Nanobody mutations against an actinomycete methyltransferase DNA binding domain

A glutamate on the first helix of the target stands out at this site, with the nanobody's CDR2 loop gathered around it. The target is a methylated-DNA-[protein]-cysteine S-methyltransferase DNA binding domain-containing protein from Actinomycetes.

Target sequence: MDSVTDRVVEVVDSIPEGRVMTYGAVARVAGTGARAVGRVLHDGGHDIPWWRVVDAGGRPYGAATEYVRKRFLEESTPLDVDRRGTVVNLATASWSPDERHA

Starting nanobody (VHH): QVQLVESGGALVQPGGSLRLSCAASGFTLRNYLTRWYRQAPGKEREWVAGISGILNLISYEDSVKGRFTISRDDARNTVYLQMNSLKPEDTAVYYCAARNLFRVRSPGEYDYWGQGTQVTVSS

Backbone model:
Amino acid sequence: MDSVTDRVVEVVDSIPEGRVMTYGAVARVAGTGARAVGRVLHDGGHDIPWWRVVDAGGRPYGAATEYVRKRFLEESTPLDVDRRGTVVNLATASWSPDERHA
Amino acid sequence: QVQLVESGGALVQPGGSLRLSCAASGFTLRNYLTRWYRQAPGKEREWVAGISGILNLISYEDSVKGRFTISRDDARNTVYLQMNSLKPEDTAVYYCAARNLFRVRSPGEYDYWGQGTQVTVSS
């Protein structure tokens, strides 16, 4: 129940529509490393909003796919329109939990 | 019977307070991500606040930070939304929704939705 996978899944599933976290930010909240976050998200088998996790440049996994672009448009995620491809505007879209209840 | 039931909505004056309740039956909220949404007439439903089950992560939409507080009472199987310093812009039907982290088929889908409770902030 308290596995790295479970913690990463909960953190990612908690990211609101229109907001994102970087891999490093997810890792810090989940108490793990960014590579473990990537492994959990890319191994599949989890019905979570994986596209809301982006690299430090604001690029999600599969950034060139229509699926990812469609999800960002549906969620009104702020995009960096001056950059090529699907790039999230981290200055406006970055999110972290407001508190952690003991 | 499995359900979520919201209560506590009322007519209040600007600056007033309300406490909304989201009571679950047939399942245990502690195992679920619970979120409050609201929908004003003619507008899209918007996320307000959330509380997760395993890590107890709490989050708020920017316009309600500092005014609204979400909490969960495991003994009563109920999630609360304490709303202070209410503004006319907070007028909406408030819904709670709950999802199990490992059972839903599409990201962002919820297993259960309540029917809503009306909050009206008017002088």

Residues are numbered sequentially along each chain, without an antibody scheme, which makes that glutamate the target's E10. All structures and verdicts on binding come from computed predictions, not measurements. Each mutant is made from, and compared with, the best design so far, called the baseline.

Problem. Predict the outcome of S52H, in the binder's CDR2, on complex formation with the target.

Solution. Complex formation is predicted to be strongly disfavoured. The small S52 lies against the target's E10 and hydrogen-bonds to it. The histidine mutant cannot be placed reliably on the target, so its contacts are unknown, but a ring probably needs more room than this spot offers. S52 stays.

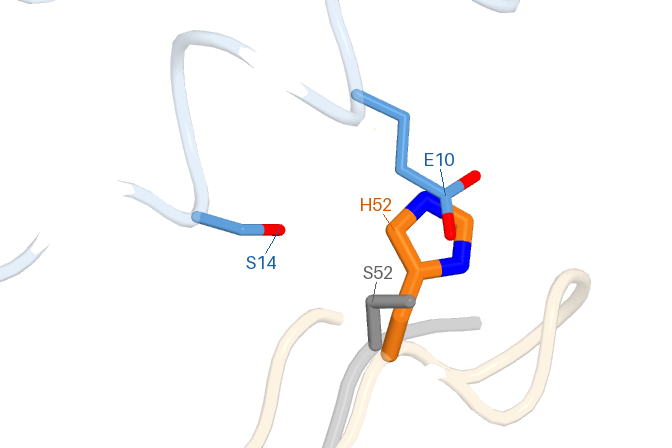
S52H overlaid on the baseline pose near target E10 and S14, with the old side chain gray, the new one orange and target residues blue. Each close-up shows one of several predicted models, with close polar atoms joined by dashes; the text goes by what most predictions agree on, which may be fewer bonds.

Problem. Is L101F, in CDR3, likely to make the binder stickier toward the target?

Solution. No, predicted binding is about the same. L101 rests on the target's E10 and D13, and phenylalanine keeps both while reaching D6 and V9 along the same helix. The binder's F102 also meets target M1. Covering more surface brings no evident advantage, and the baseline stands.

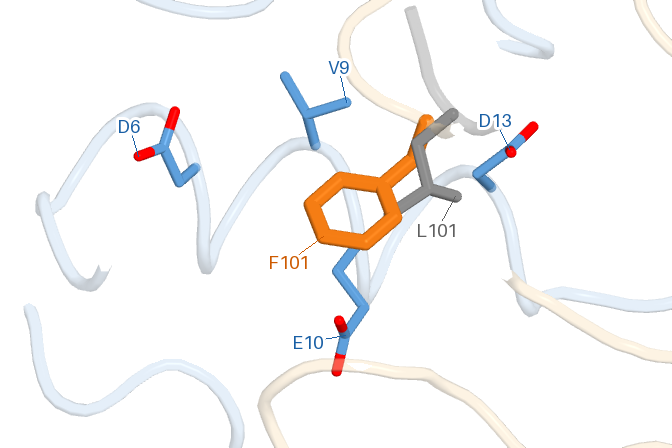
L101F beside target D6, V9, E10 and D13.

Problem. Does R105K, in CDR3, leave the target bound more firmly than the baseline does?

Solution. No, it is predicted to be held about as firmly. Arginine only grazes the target's loop residue D47, while lysine makes a backbone hydrogen bond to it. The positive charge is conserved, and the added bond seems to count for little. The mutation is set aside.

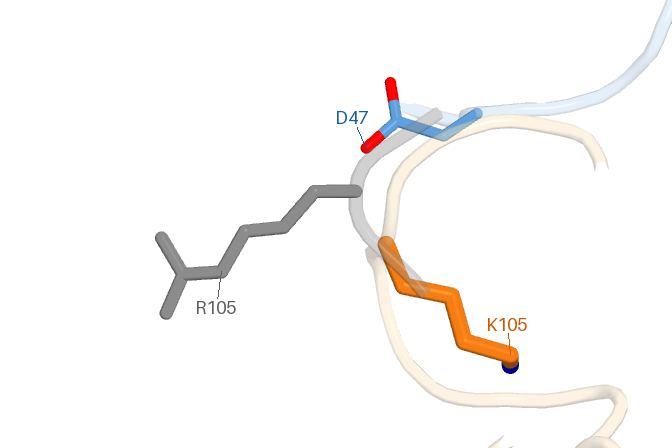
R105K beside target D47.

Problem. Predict the effect of I54R, in CDR2, on complex formation.

Solution. Complex formation is predicted to be favoured. Both residues hydrogen-bond to the target's E10 through their backbone, so the contacts do not explain the gain. A positive side chain may suit this acidic stretch of the target better than a hydrophobic one. I54R joins the baseline.

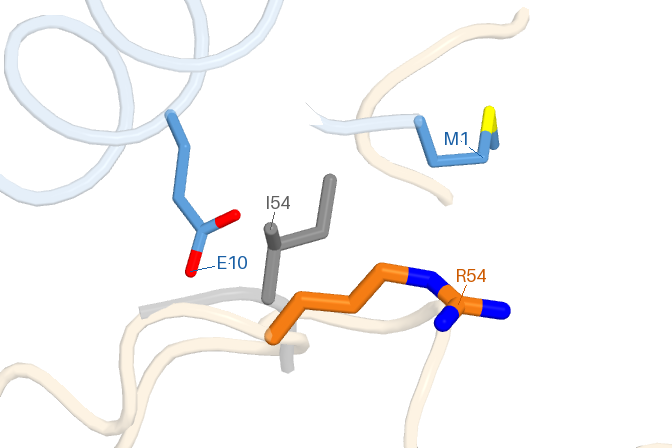
I54R with target M1 and E10.

Problem. Is R54K likely to make this new baseline stickier?

Solution. No, binding is likely unchanged. Lysine retains the backbone bond to the target's E10, touches M1 and forms a salt bridge with D2. The tie fits the idea that positive charge matters more here than a particular pairing. R54 remains.

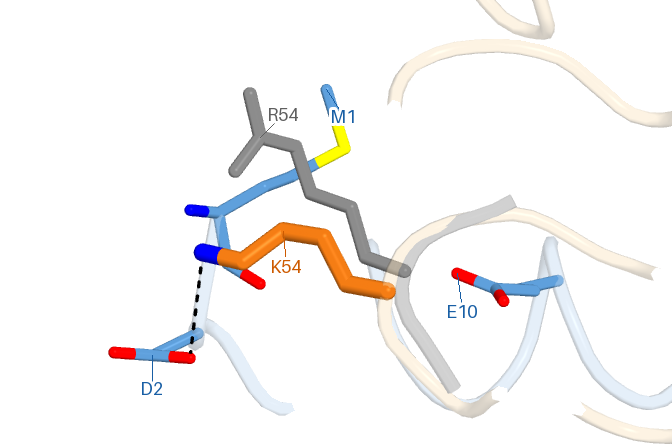
R54K with target M1, D2 and E10.

Problem. Is the target held more firmly after F102Y, in CDR3?

Solution. No, the expected grip is much the same. Phenylalanine lies against the target's M1 and D6. Tyrosine keeps D6, loses M1 and hydrogen-bonds to E10. The exchange may simply balance, since polar groups must give up water to bond with each other. F102 is retained.

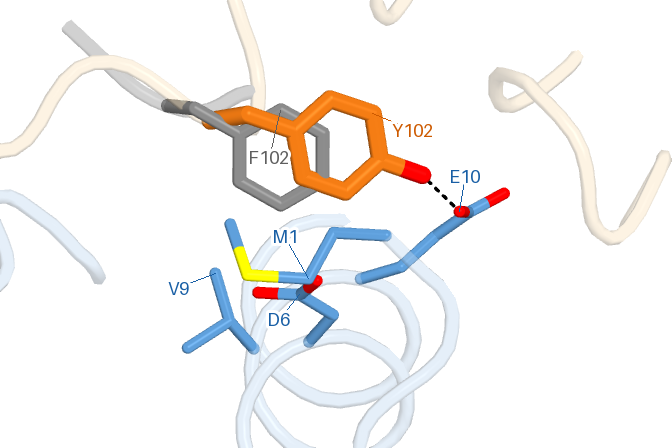
F102Y near target M1, D6, V9 and E10.

Problem. Predict how S59M, in CDR2, affects complex formation.

Solution. The prediction is that the complex forms more readily. Serine touches only the target's W95, whereas methionine reaches both W95 and S14. Its long, flexible, largely nonpolar side chain plausibly fills space between the tryptophan ring and the end of the first helix. S59M is carried forward.

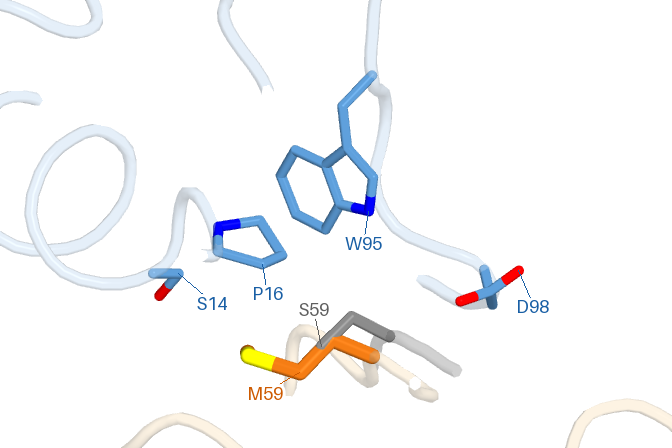
S59M among target S14, P16, W95 and D98.

Problem. Is S52F likely to make the binder stickier toward the target?

Solution. No, it is likely far less sticky. Serine's hydrogen bond to target E10 is one a phenyl ring cannot make, and no trustworthy model of the mutant complex emerges. Histidine and phenylalanine both fare badly, which suggests crowding, although loss of the hydroxyl could also be responsible. The baseline keeps S52.

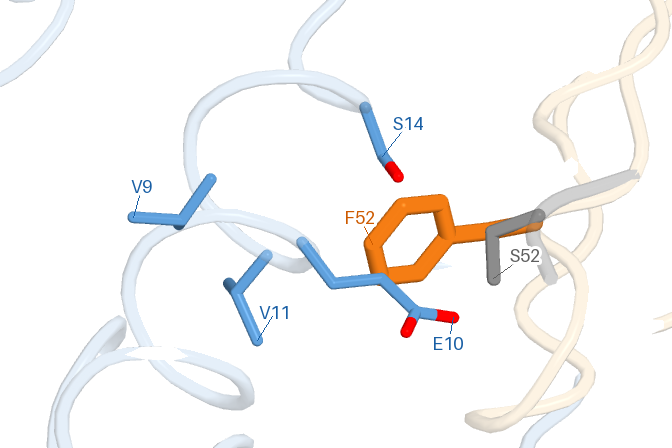
S52F overlaid on the baseline pose near target V9, E10, V11 and S14.

Problem. Does N56G, in CDR2, leave the target bound more firmly than the baseline does?

Solution. Yes, more firmly, according to the prediction. In the current baseline N56 merely leans on H101, near the target's C terminus. Glycine makes a backbone-to-backbone hydrogen bond with that histidine, which also gains packing from the binder's I51 and a backbone hydrogen bond from its R72. Removing the side chain probably lets the loop and the target's tail settle together. N56G is adopted.

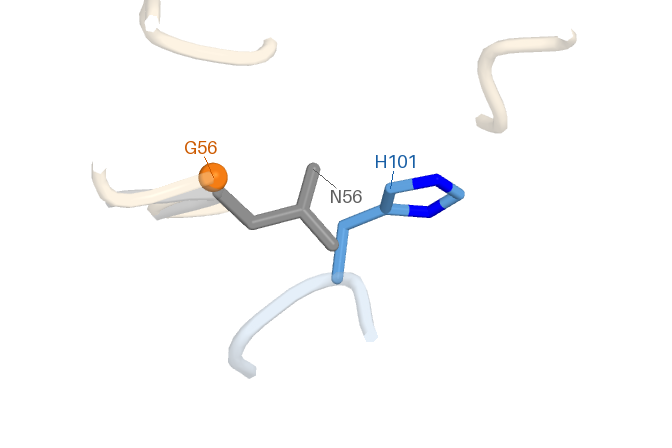
N56G beside target H101.

Problem. Predict the outcome of the binder mutation L101P on complex formation.

Solution. Complex formation is predicted to be favoured. Leucine contacts the target's E10 and D13, while proline sits on V9 and D13. Elsewhere, binder Y37 gains a hydrogen bond to target E17, and binder S106 loses its backbone bond to target D47. Reaching V9 is unlikely to be the whole reason, because phenylalanine does so without benefit. A compact residue may fit the helix better. L101P enters the baseline.

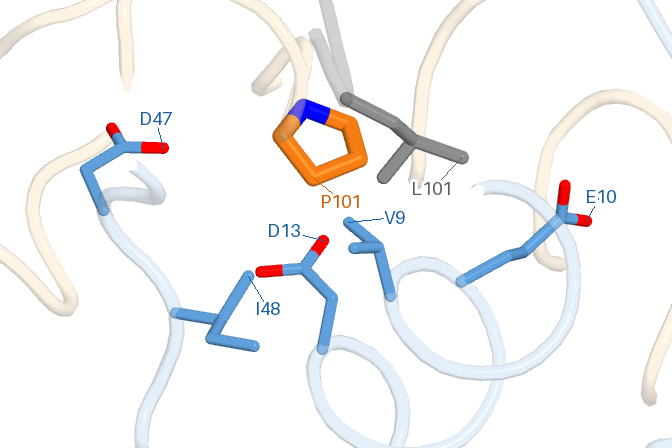
L101P with target V9, E10, D13, D47 and I48.

Problem. Is L57Q, in CDR2, likely to give a stickier binder?

Solution. No, it is predicted to be much less sticky. Leucine nestles among the target's V11, V29, P97 and R100, but glutamine reaches only V29 and P97. The binder also loses the packing of L33 on target D13 and of I51 on target H101, along with S52's hydrogen bond to E10. A polar amide probably suits this largely hydrophobic pocket poorly and unsettles the wider interface. L57 stays.

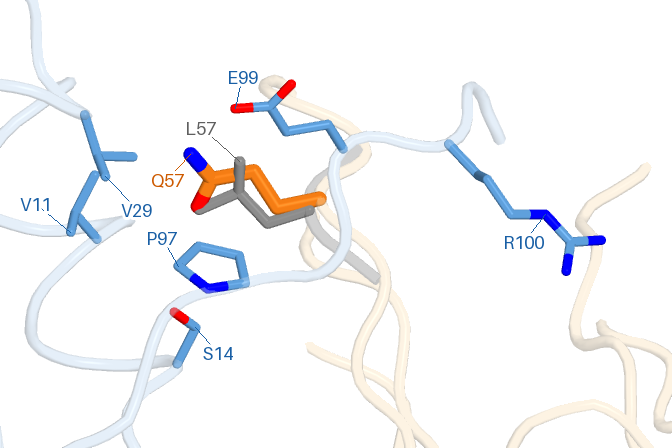
L57Q among target V11, S14, V29, P97, E99 and R100.

Problem. With proline now at binder position 101, does R105K hold the target more firmly?

Solution. No, the computed hold is about equal. Arginine now rests against the target's D47, and lysine hardly reaches it. Weakening that contact has no clear cost, so it probably contributes little. The baseline is unchanged.

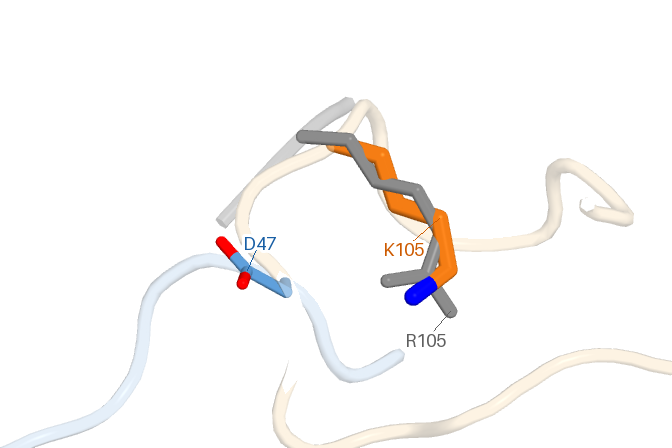
R105K next to target D47.

Problem. Predict what R54K does to complex formation on the present baseline.

Solution. It is predicted to leave complex formation essentially unaffected. This time arginine touches the target's M1, and lysine keeps only the backbone bond to E10. Side-chain contacts here come and go between models while the two positive residues remain tied. R54 is kept.

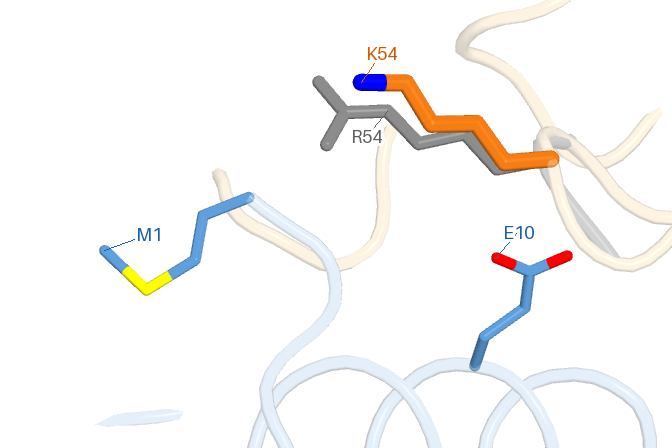
R54K near target M1 and E10.

Problem. Is I58P, in CDR2, likely to make the binder stickier?

Solution. No, it is likely far less sticky. I58 pairs its backbone with the target's strand at D98 and E99, and packs against E99 and H101. Proline keeps the D98 bond and the H101 contact but loses E99 altogether. It has no backbone NH to donate, which plausibly breaks the pairing. Binder L33, I51 and G53 also lose their contacts with target D13, H101 and E10, respectively, and new packing of binder P107 on target I48 does not compensate. I58 remains.

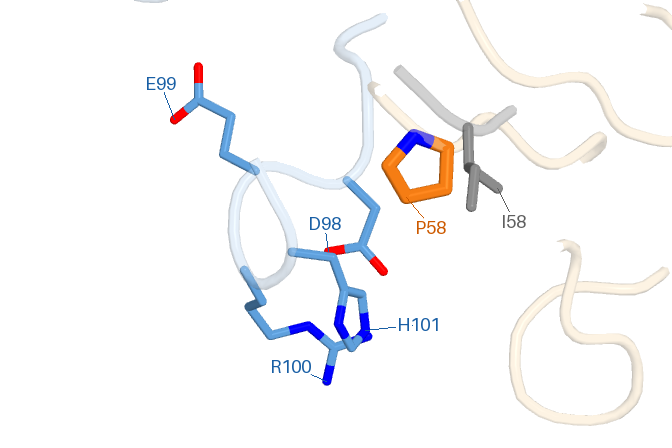
I58P alongside target D98, E99, R100 and H101.

Problem. Does P101V, in CDR3, leave the target more firmly bound?

Solution. No, about as firmly in the prediction. Valine covers the target's V9 and D13 just as proline does. The binder gains a hydrogen bond from Y60 to target E99 and packing of P107 on I48, while losing L33's contact with target D13 and Y37's bond to E17. The tie suggests that compactness matters more than proline's ring. P101 stays.

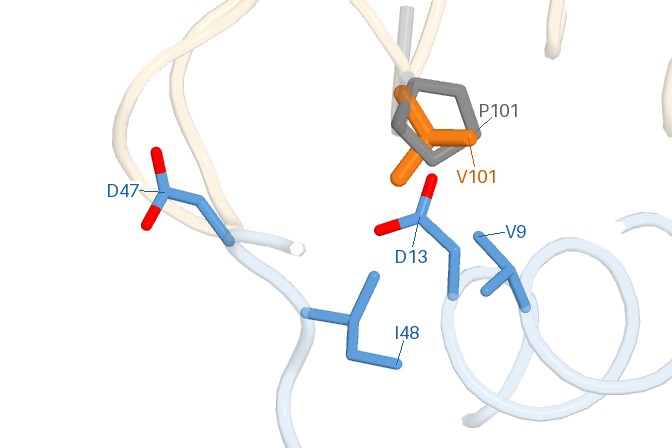
P101V with target V9, D13, D47 and I48.

Problem. Predict the effect of R105H on complex formation.

Solution. Little or no effect is predicted. Like arginine, histidine lies against the target's D47, and it adds hydrogen bonds to it through both backbone and side chain. These may only replace bonds that water would otherwise supply. The mutation is not carried forward.

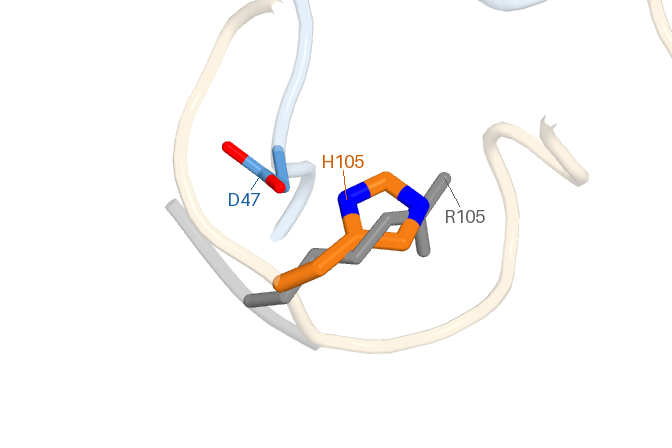
R105H beside target D47.

Problem. Is R105P likely to make the binder stickier toward the target?

Solution. No, stickiness is likely unchanged. Proline still touches the target's D47, despite giving up the positive charge and the backbone NH. Neither seems necessary at this position. The baseline keeps R105.

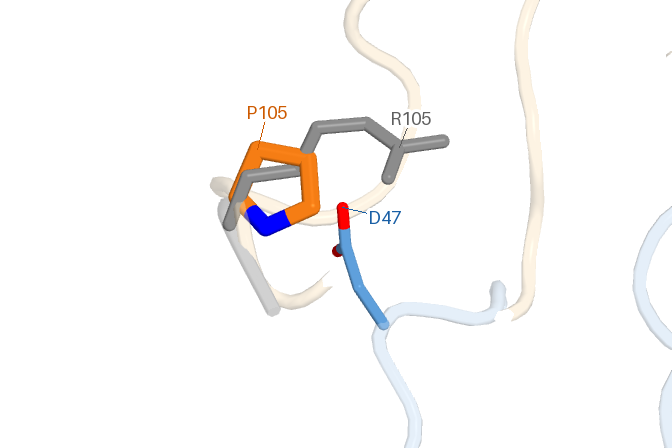
R105P beside target D47.

The best design overall carries I54R, N56G, S59M and L101P. It is predicted to bind far better than the starting nanobody, and its interface is modelled with confidence.

Final nanobody: QVQLVESGGALVQPGGSLRLSCAASGFTLRNYLTRWYRQAPGKEREWVAGISGRLGLIMYEDSVKGRFTISRDDARNTVYLQMNSLKPEDTAVYYCAARNPFRVRSPGEYDYWGQGTQVTVSS

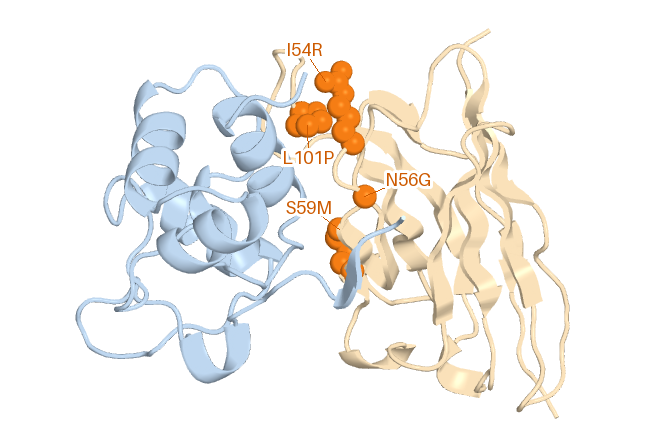
The whole final complex, with the target pale blue, the binder pale orange and side chains that differ from the start shown as orange spheres.

The predictions favour a binder whose CDR2 engages both the target's first helix and its C-terminal strand. Around target E10, they favour a small serine at binder position 52, backbone hydrogen bonds from positions 53 to 55, and either arginine or lysine at 54. Toward the tail, they favour glycine at 56 beside target H101, hydrophobic leucine at 57 in the pocket lined by target V11, V29 and P97, a residue at 58 that can pair with the strand, and methionine at 59 spanning target S14 and W95.

In CDR3, a compact proline or valine is preferred at 101, while 102 accepts phenylalanine or tyrosine and 105 tolerates every replacement tried. The final model also has salt bridges from binder R35, D62, K65 and R99 to target E17, R19, D98 and D13, respectively, although no mutant tests their worth. The changes to avoid, on these predictions, are a bulky ring at 52, a polar side chain such as glutamine at 57, and proline at 58.